Engineer: The site on this bacterial serine protease mixes aromatic and aliphatic side chains with charged groups and exposed backbone. How does a binder cover the greasy parts while satisfying the polar ones?

The target is: MVFYIDDLYRVVCNIRIPIASNEEIGTAIFVIKGNMAYIITAAHVVKNLNAAAYVIISDNNGNPLRVPLSTLLQGANFENHPEADLAKARININYFNKHLLENRFFPFEQINTSTNLISKDTLLTTVGFPLGLGTAGLKFSPLTYRTHVSAAAITLNRFDIKDRAVPNNFVILESPSIGGYSGGPVFDLGYKVDGLLTQNTGRTILHGIVHGTLSDPTGGKLAAITPLNYLNGWLN

The starting 80-residue minibinder is: MSELQRKLLEVVEKYEGRENIDPEEFAEDFRKVAPDALPFFKDDVLYEVDLRTGKEYEIVELEIIDEDGNLYLDIIKKLV

A model of the two together, with the target as the first chain:
Amino acid sequence: MVFYIDDLYRVVCNIRIPIASNEEIGTAIFVIKGNMAYIITAAHVVKNLNAAAYVIISDNNGNPLRVPLSTLLQGANFENHPEADLAKARININYFNKHLLENRFFPFEQINTSTNLISKDTLLTTVGFPLGLGTAGLKFSPLTYRTHVSAAAITLNRFDIKDRAVPNNFVILESPSIGGYSGGPVFDLGYKVDGLLTQNTGRTILHGIVHGTLSDPTGGKLAAITPLNYLNGWLN
Amino acid sequence: MSELQRKLLEVVEKYEGRENIDPEEFAEDFRKVAPDALPFFKDDVLYEVDLRTGKEYEIVELEIIDEDGNLYLDIIKKLV
Repeated sequence: MVFYIDDLYRVVCNIRIPIASNEEIGTAIFVIKGNMAYIITAAHVVKNLNAAAYVIISDNNGNPLRVPLSTLLQGANFENHPEADLAKARININYFNKHLLENRFFPFEQINTSTNLISKDTLLTTVGFPLGLGTAGLKFSPLTYRTHVSAAAITLNRFDIKDRAVPNNFVILESPSIGGYSGGPVFDLGYKVDGLLTQNTGRTILHGIVHGTLSDPTGGKLAAITPLNYLNGWLN
Repeated sequence: MSELQRKLLEVVEKYEGRENIDPEEFAEDFRKVAPDALPFFKDDVLYEVDLRTGKEYEIVELEIIDEDGNLYLDIIKKLV
């Protein structure tokens, strides 16, 4: 199935975690596997989750809604992946919230869970809320950028939620990331636009979840994404 | 008590003492009154969140009994 960009806006959300006078900000994606609905993000995005946490989603007119996570989740918290920078929580679809959740779930069968390398020629699209942008105005308008793979597989150390250095496999993008994209999806859209024509090149594939940036003292930055073979055996 | 909170309380009162309440009909009546509000239960209290601001409001304390698909409720205390 091809998801056009406006369809993808429905499957992403901006996570906001109020802490003192500020908010921690990230991106998440809604995913469905069989009858099981999930919200998936990076583990570091939800490290400091609290009862005031909420998501921003679009209504049917493209206007932002602020929805407390406690009204959506089955439990009080996310479950962290044992290895990767990923976290999941089950969505409790009920009679009150089901109208908000229509057409919001990306199908698990369109997630690339293989270990096959993504070609450097594949055009990728990142969708998210850098700096919390895309949710503050009158319209819900996630930011997108298009990029290619710079390194299809690289092992780097990351710090887990307990501040332990652990090796993880990453895909490195040619473009930098910006704070707030973390936890957000990276797609091959499965179509391309050439003037007035739209040509389908396949189906929309979810290839990864943004982990963050690699940076140096001069301000050079590369985006690192978590490949989704890490989901194997973890979404039950 | 706000006008929205009053209207939501009236929806609940409409169903007090009824048997065989369809949960979908109950939820639909809330949506018709306040499409920008999301009702939810916590510890026998009906709340709503204003989806435009994200603020939560207490509406009414009530008892809900789901027995063989029958919804029965009783308004114990009006909190609004």

Analyst: It sets its second helix against target Y95 and F96, its strands against target P68, T71 and F96, and a loop along target P64 to R66. All structures and binding effects here come from computation, not experiment.

Engineer: Briefly, how does the binder mutant R31->E/L38->A change binding?

Analyst: It sharply erodes predicted binding. Binder R31 hydrogen-bonds to the target's Y95 backbone and touches H99, while binder L38 meets target T71, F96, N97 and L100. The mutant has no reliable pose; charge reversal, lost packing or both may be responsible.

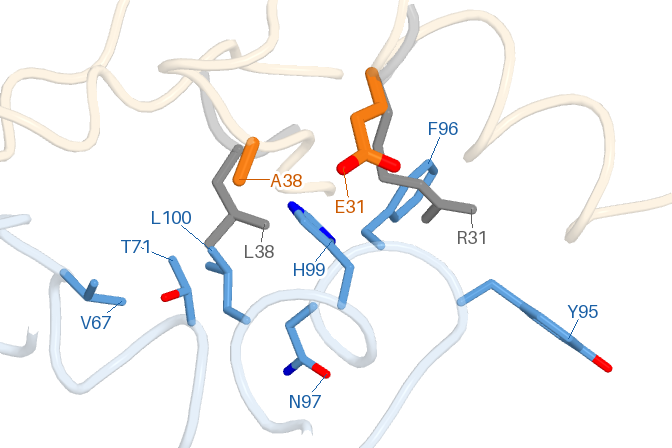
R31->E/L38->A is overlaid on the earlier pose near target Y95, F96 and H99, with old side chains gray, new ones orange and target residues blue. In every panel, a dashed line is a polar contact in that particular model; the text counts only contacts that most of the models share.

Engineer: My colleague thinks R52->Y/E56->W binds more poorly than the running best. Is that true?

Analyst: Yes, the prediction agrees. Binder loop residue R52 forms a salt bridge with target D59, which tyrosine cannot replace. Binder E56 only grazes target P68 and S70. With no dependable mutant pose, the tryptophan's part is unclear.

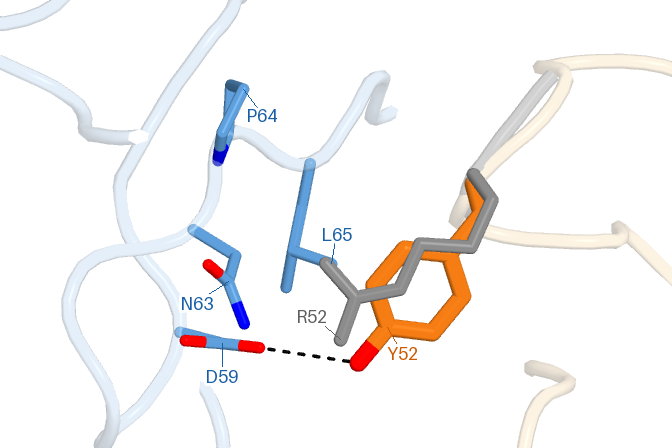
R52->Y is shown near target D59, P64 and L65.

Engineer: Had the binder carried A27->V/T53->I, would it hold on more firmly?

Analyst: No, far less firmly, by prediction. Binder A27 sits against target Y95 and F96, where branched valine may crowd the rings or strain its own helix. Binder T53 merely brushes target R66, but its mutation could also contribute.

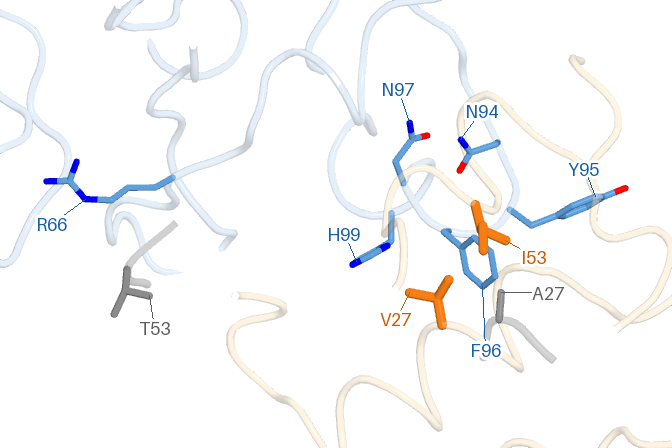
A27->V/T53->I is overlaid on the earlier pose near target R66, Y95 and F96.

Engineer: Would F30->K/V49->E hurt how the binder sticks?

Analyst: Yes, it is predicted to hurt badly. Binder F30 rests on target F96, and binder V49 on target P68. Both mutations put charges at nonpolar contacts, where shedding water is probably costly.

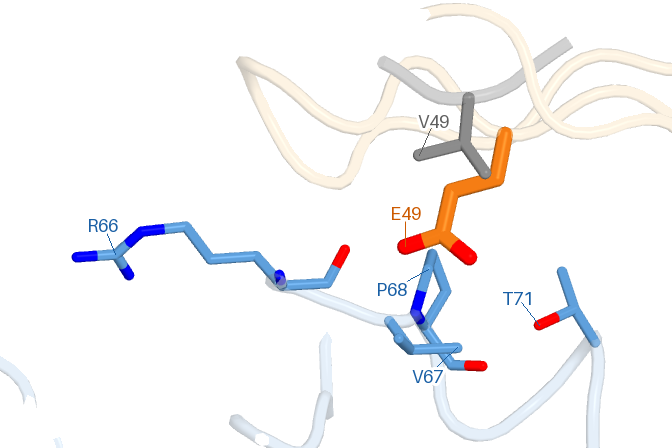
V49->E is overlaid on the earlier pose near target R66 and P68.

Engineer: What does L51->K/G54->Q do to binding?

Analyst: It greatly weakens modelled binding. Binder L51 nestles among target L65, V67 and L100 and pairs backbones with target R66. Lysine probably suits that greasy patch poorly, while glutamine may not fit at binder G54, which skims target R66.

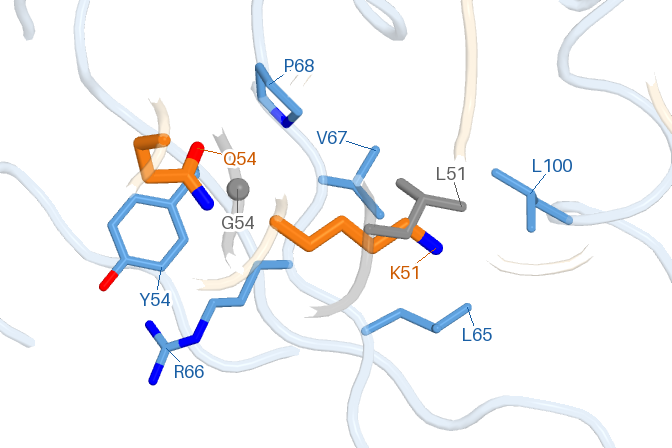
L51->K/G54->Q is overlaid on the earlier pose near target L65, R66 and V67.

Engineer: Is my colleague right to expect poorer binding from E24->D/A27->G?

Analyst: Yes, much poorer in the prediction. Binder E24 touches target Y95 and forms a salt bridge with target K98. Aspartate keeps the charge with less reach. Glycine removes the methyl facing target Y95 and F96 and may loosen the helix. This mutant cannot separate those effects.

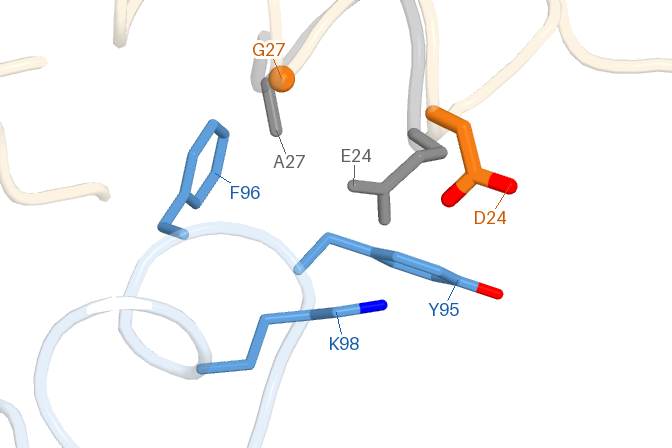
E24->D/A27->G is overlaid on the earlier pose near target Y95, F96 and K98.

Engineer: With P39->L/F40->N, would the hold be firmer?

Analyst: No, the computed hold is far weaker. In the binder's first strand, P39 contacts target F96 and F40 contacts target T71. Losing proline's backbone constraint or phenylalanine's broad surface could unsettle that packing.

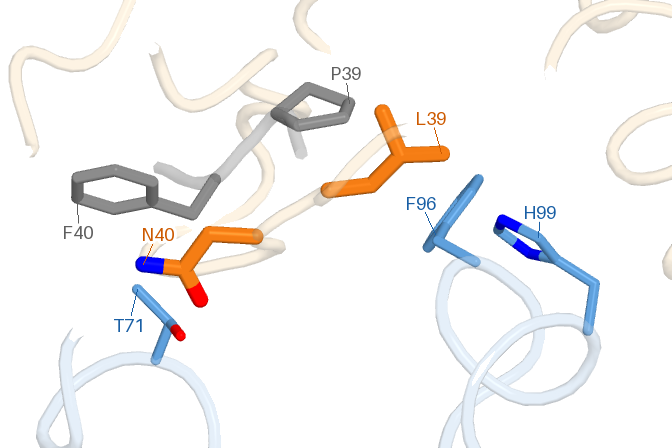
P39->L/F40->N is shown near target T71, F96 and H99.

Engineer: Would R31->E/V49->L hurt?

Analyst: Yes, a large loss is predicted. This mutant and the earlier one containing R31->E both fare badly, hinting that arginine's contacts with target Y95 and H99 matter. Neither isolates it, however, and the larger leucine might fit poorly against target P68.

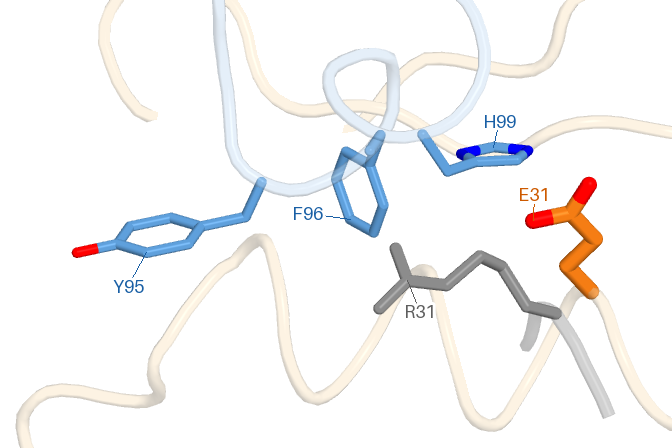
R31->E is overlaid on the earlier pose near target Y95, F96 and H99.

Engineer: How does E24->D/R52->L affect binding?

Analyst: Predicted binding falls steeply. Leucine cannot reproduce binder R52's salt bridge to target D59 or its hydrogen bond to the target's P64 backbone. That is a plausible cause, although the acid facing target K98 shortens too.

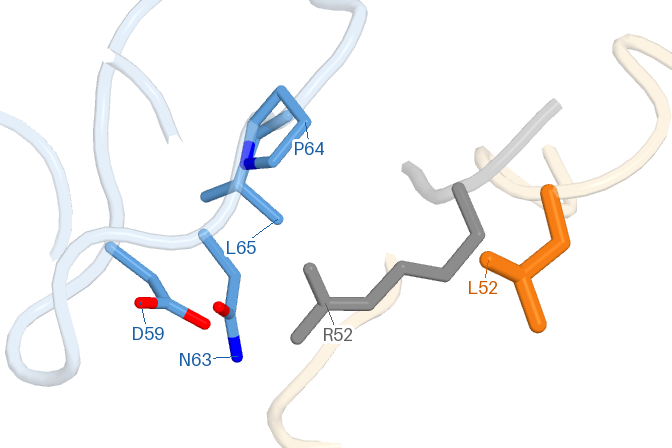
R52->L is overlaid on the earlier pose near target D59, P64 and L65.

Engineer: My colleague suspects F26->Y/R31->N trails the running best. Your opinion?

Analyst: Yes, it is expected to bind less well. Binder F26 gains a hydroxyl near target F96, where it may lack a partner, and asparagine may be too short to reach target Y95 and H99 as binder R31 does.

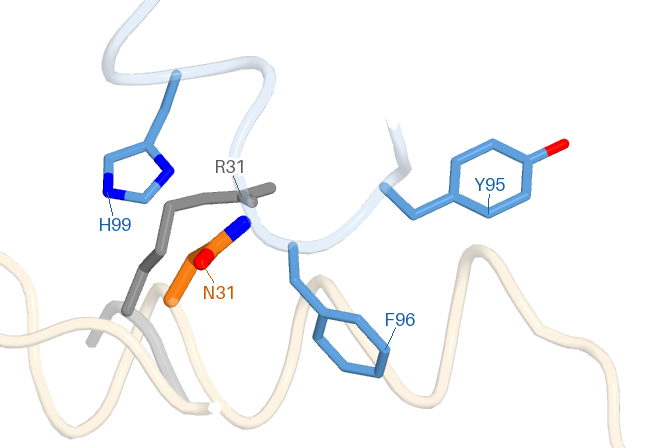
R31->N is shown near target Y95, F96 and H99.

Engineer: Would F26->W/R52->I give a firmer grip?

Analyst: No, a much looser one is predicted. Tryptophan may crowd target F96, and isoleucine gives up the charge that pairs with target D59. None of the mutants so far has a trustworthy pose, so these explanations are inferences from the starting design, still the running best.

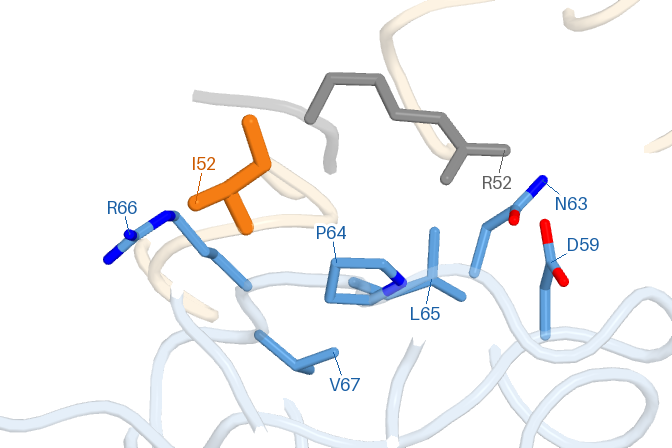
R52->I is overlaid on the earlier pose near target D59, P64 and L65.

Engineer: Would F41->L alone hurt binding?

Analyst: Yes, severely, according to the prediction. Binder F41, in the first strand, lies against target F96. Leucine is also hydrophobic, yet no convincing pose emerges, suggesting that the ring's size or shape matters.

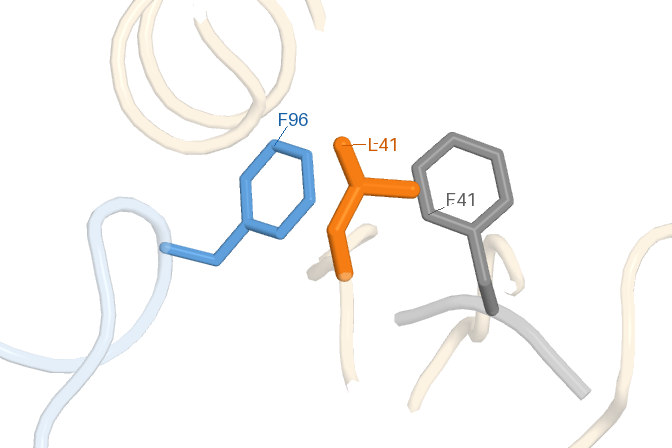
F41->L is overlaid on the earlier pose beside target F96.

Engineer: How does F41->Y change binding?

Analyst: It boosts predicted binding and becomes the running best. Binder Y41 makes no persistent target contact, but binder L46, in the second strand, now meets target F96. Given the leucine result, an aromatic ring at binder position 41 may help by organizing neighboring side chains.

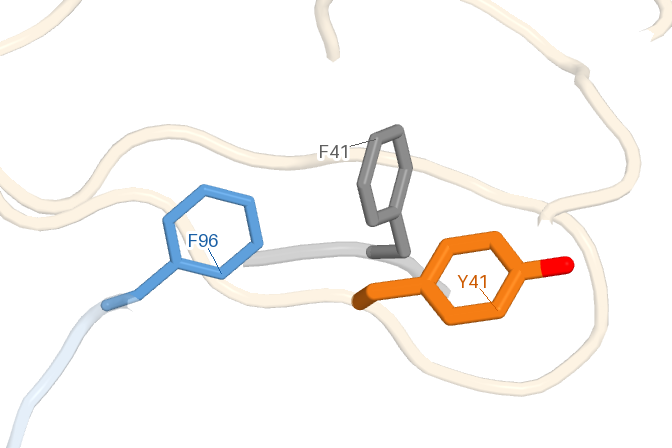
F41->Y is shown beside target F96.

Engineer: Does adding F40->H weaken that running best, as my colleague thinks?

Analyst: Yes, predicted binding is far weaker, with no reliable pose. Binder F40 covers target T71. Histidine keeps a ring but is smaller and more polar, so this position appears to need a substantial nonpolar surface.

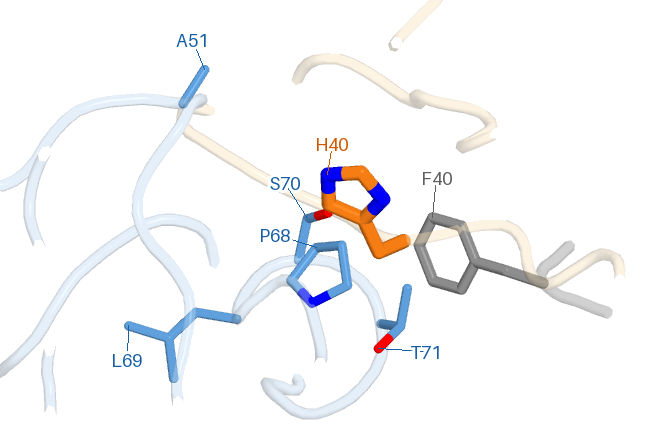
F40->H is overlaid on the earlier pose near target P68, S70 and T71.

Engineer: Had the running best carried P23->A/E24->D, would it hold more firmly?

Analyst: Yes, more firmly in the model, and both mutations carry forward alongside Y41. Binder A23 keeps proline's contact with target Y95, and binder D24 keeps the salt bridge to target K98. Binder L38 and L51 lose touch with target L100, so the contacts do not explain the gain. Aspartate is evidently acceptable here, despite appearing in two losing mutants.

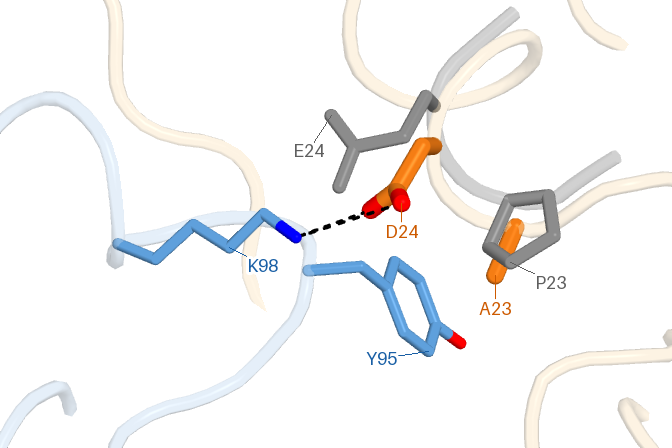
P23->A/E24->D is shown near target Y95 and K98.

Engineer: Would L46->Y hurt how it sticks?

Analyst: Yes, it is predicted to hurt a great deal. In the running best, binder L46 presses against target F96. The mutant yields no dependable pose, but tyrosine's rigid ring may be too bulky for that space, or its hydroxyl may be buried without a partner.

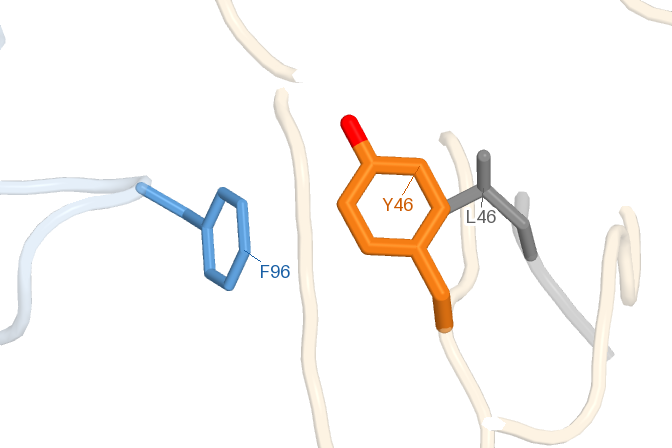
L46->Y is shown beside target F96.

Engineer: Briefly, what does E16->N/E56->L do to binding?

Analyst: It strengthens predicted binding, and this mutant becomes the running best. In the binder's third strand, L56 now leans on target P68, where glutamate has no lasting contact. Binder loop position 16 has no stable target contact before or after. Leucine against proline's nonpolar ring is a plausible explanation, though neither mutation is tested alone.

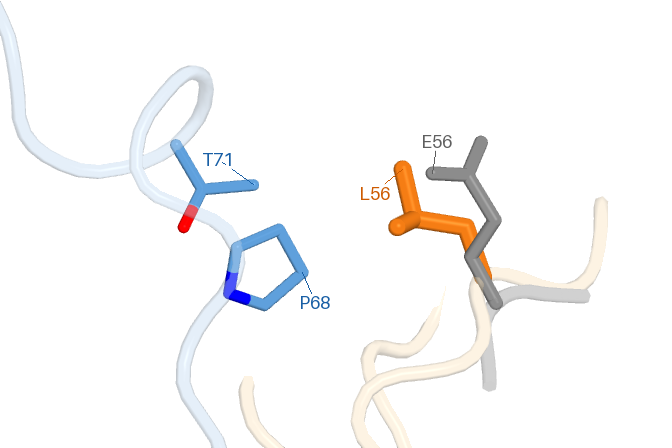
E56->L is shown near target P68 and T71.

Engineer: Is it true, as my colleague believes, that F40->H/G54->A binds more poorly than the running best?

Analyst: Yes, computed binding is far poorer, and the pose is uncertain. Histidine again replaces the phenylalanine covering target T71, and its earlier result suggests it could account for the loss alone. Binder G54 only skims target R66 and P68, and the effect of adding a methyl there cannot be separated out.

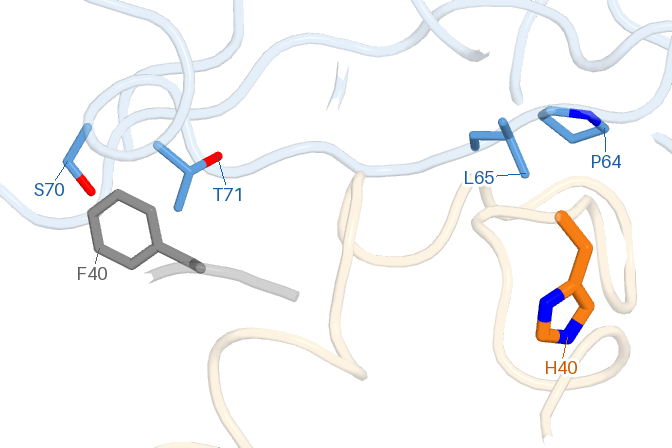
F40->H is overlaid on the earlier pose near target S70 and T71.

Engineer: Which design is best overall?

Analyst: The one carrying E16->N/P23->A/E24->D/F41->Y/E56->L. It is predicted to bind far better than the start, with a confidently modelled interface.

Its sequence is: MSELQRKLLEVVEKYNGRENIDADEFAEDFRKVAPDALPFYKDDVLYEVDLRTGKLYEIVELEIIDEDGNLYLDIIKKLV

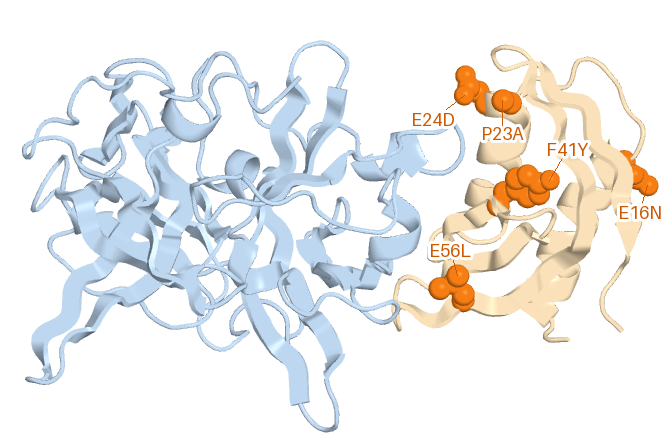
The whole final complex is shown with the target pale blue, the binder pale orange and the side chains that differ from the start as orange spheres.

Engineer: So what does this target want from a binder?

Analyst: The predictions favor a closely fitted nonpolar surface around target Y95 and F96. Binder F26, A27, F30, P39 and L46 surround target F96, while binder A23, A27 and L71 meet target Y95. Binder F40 covers target T71, and the aliphatic binder residues V49 and L56 meet target P68. At binder position 41, tyrosine is favored over phenylalanine, and both over leucine, even though tyrosine makes no lasting target contact.

The favored design also keeps polar partners around that core: an acid at binder position 24 for target K98, binder R31 hydrogen-bonding to target H99, and binder R52 engaging target D59 and the P64 backbone. Binder L51 rests on target L65 and pairs backbones with target R66.

The clearest things to avoid, each predicted to be costly alone, are histidine at binder position 40, leucine at 41 and tyrosine at 46. With less certainty, because the mutations come in pairs, the predictions also disfavor putting charges at nonpolar contacts, replacing either interface arginine, enlarging binder F26 or changing the size of binder A27.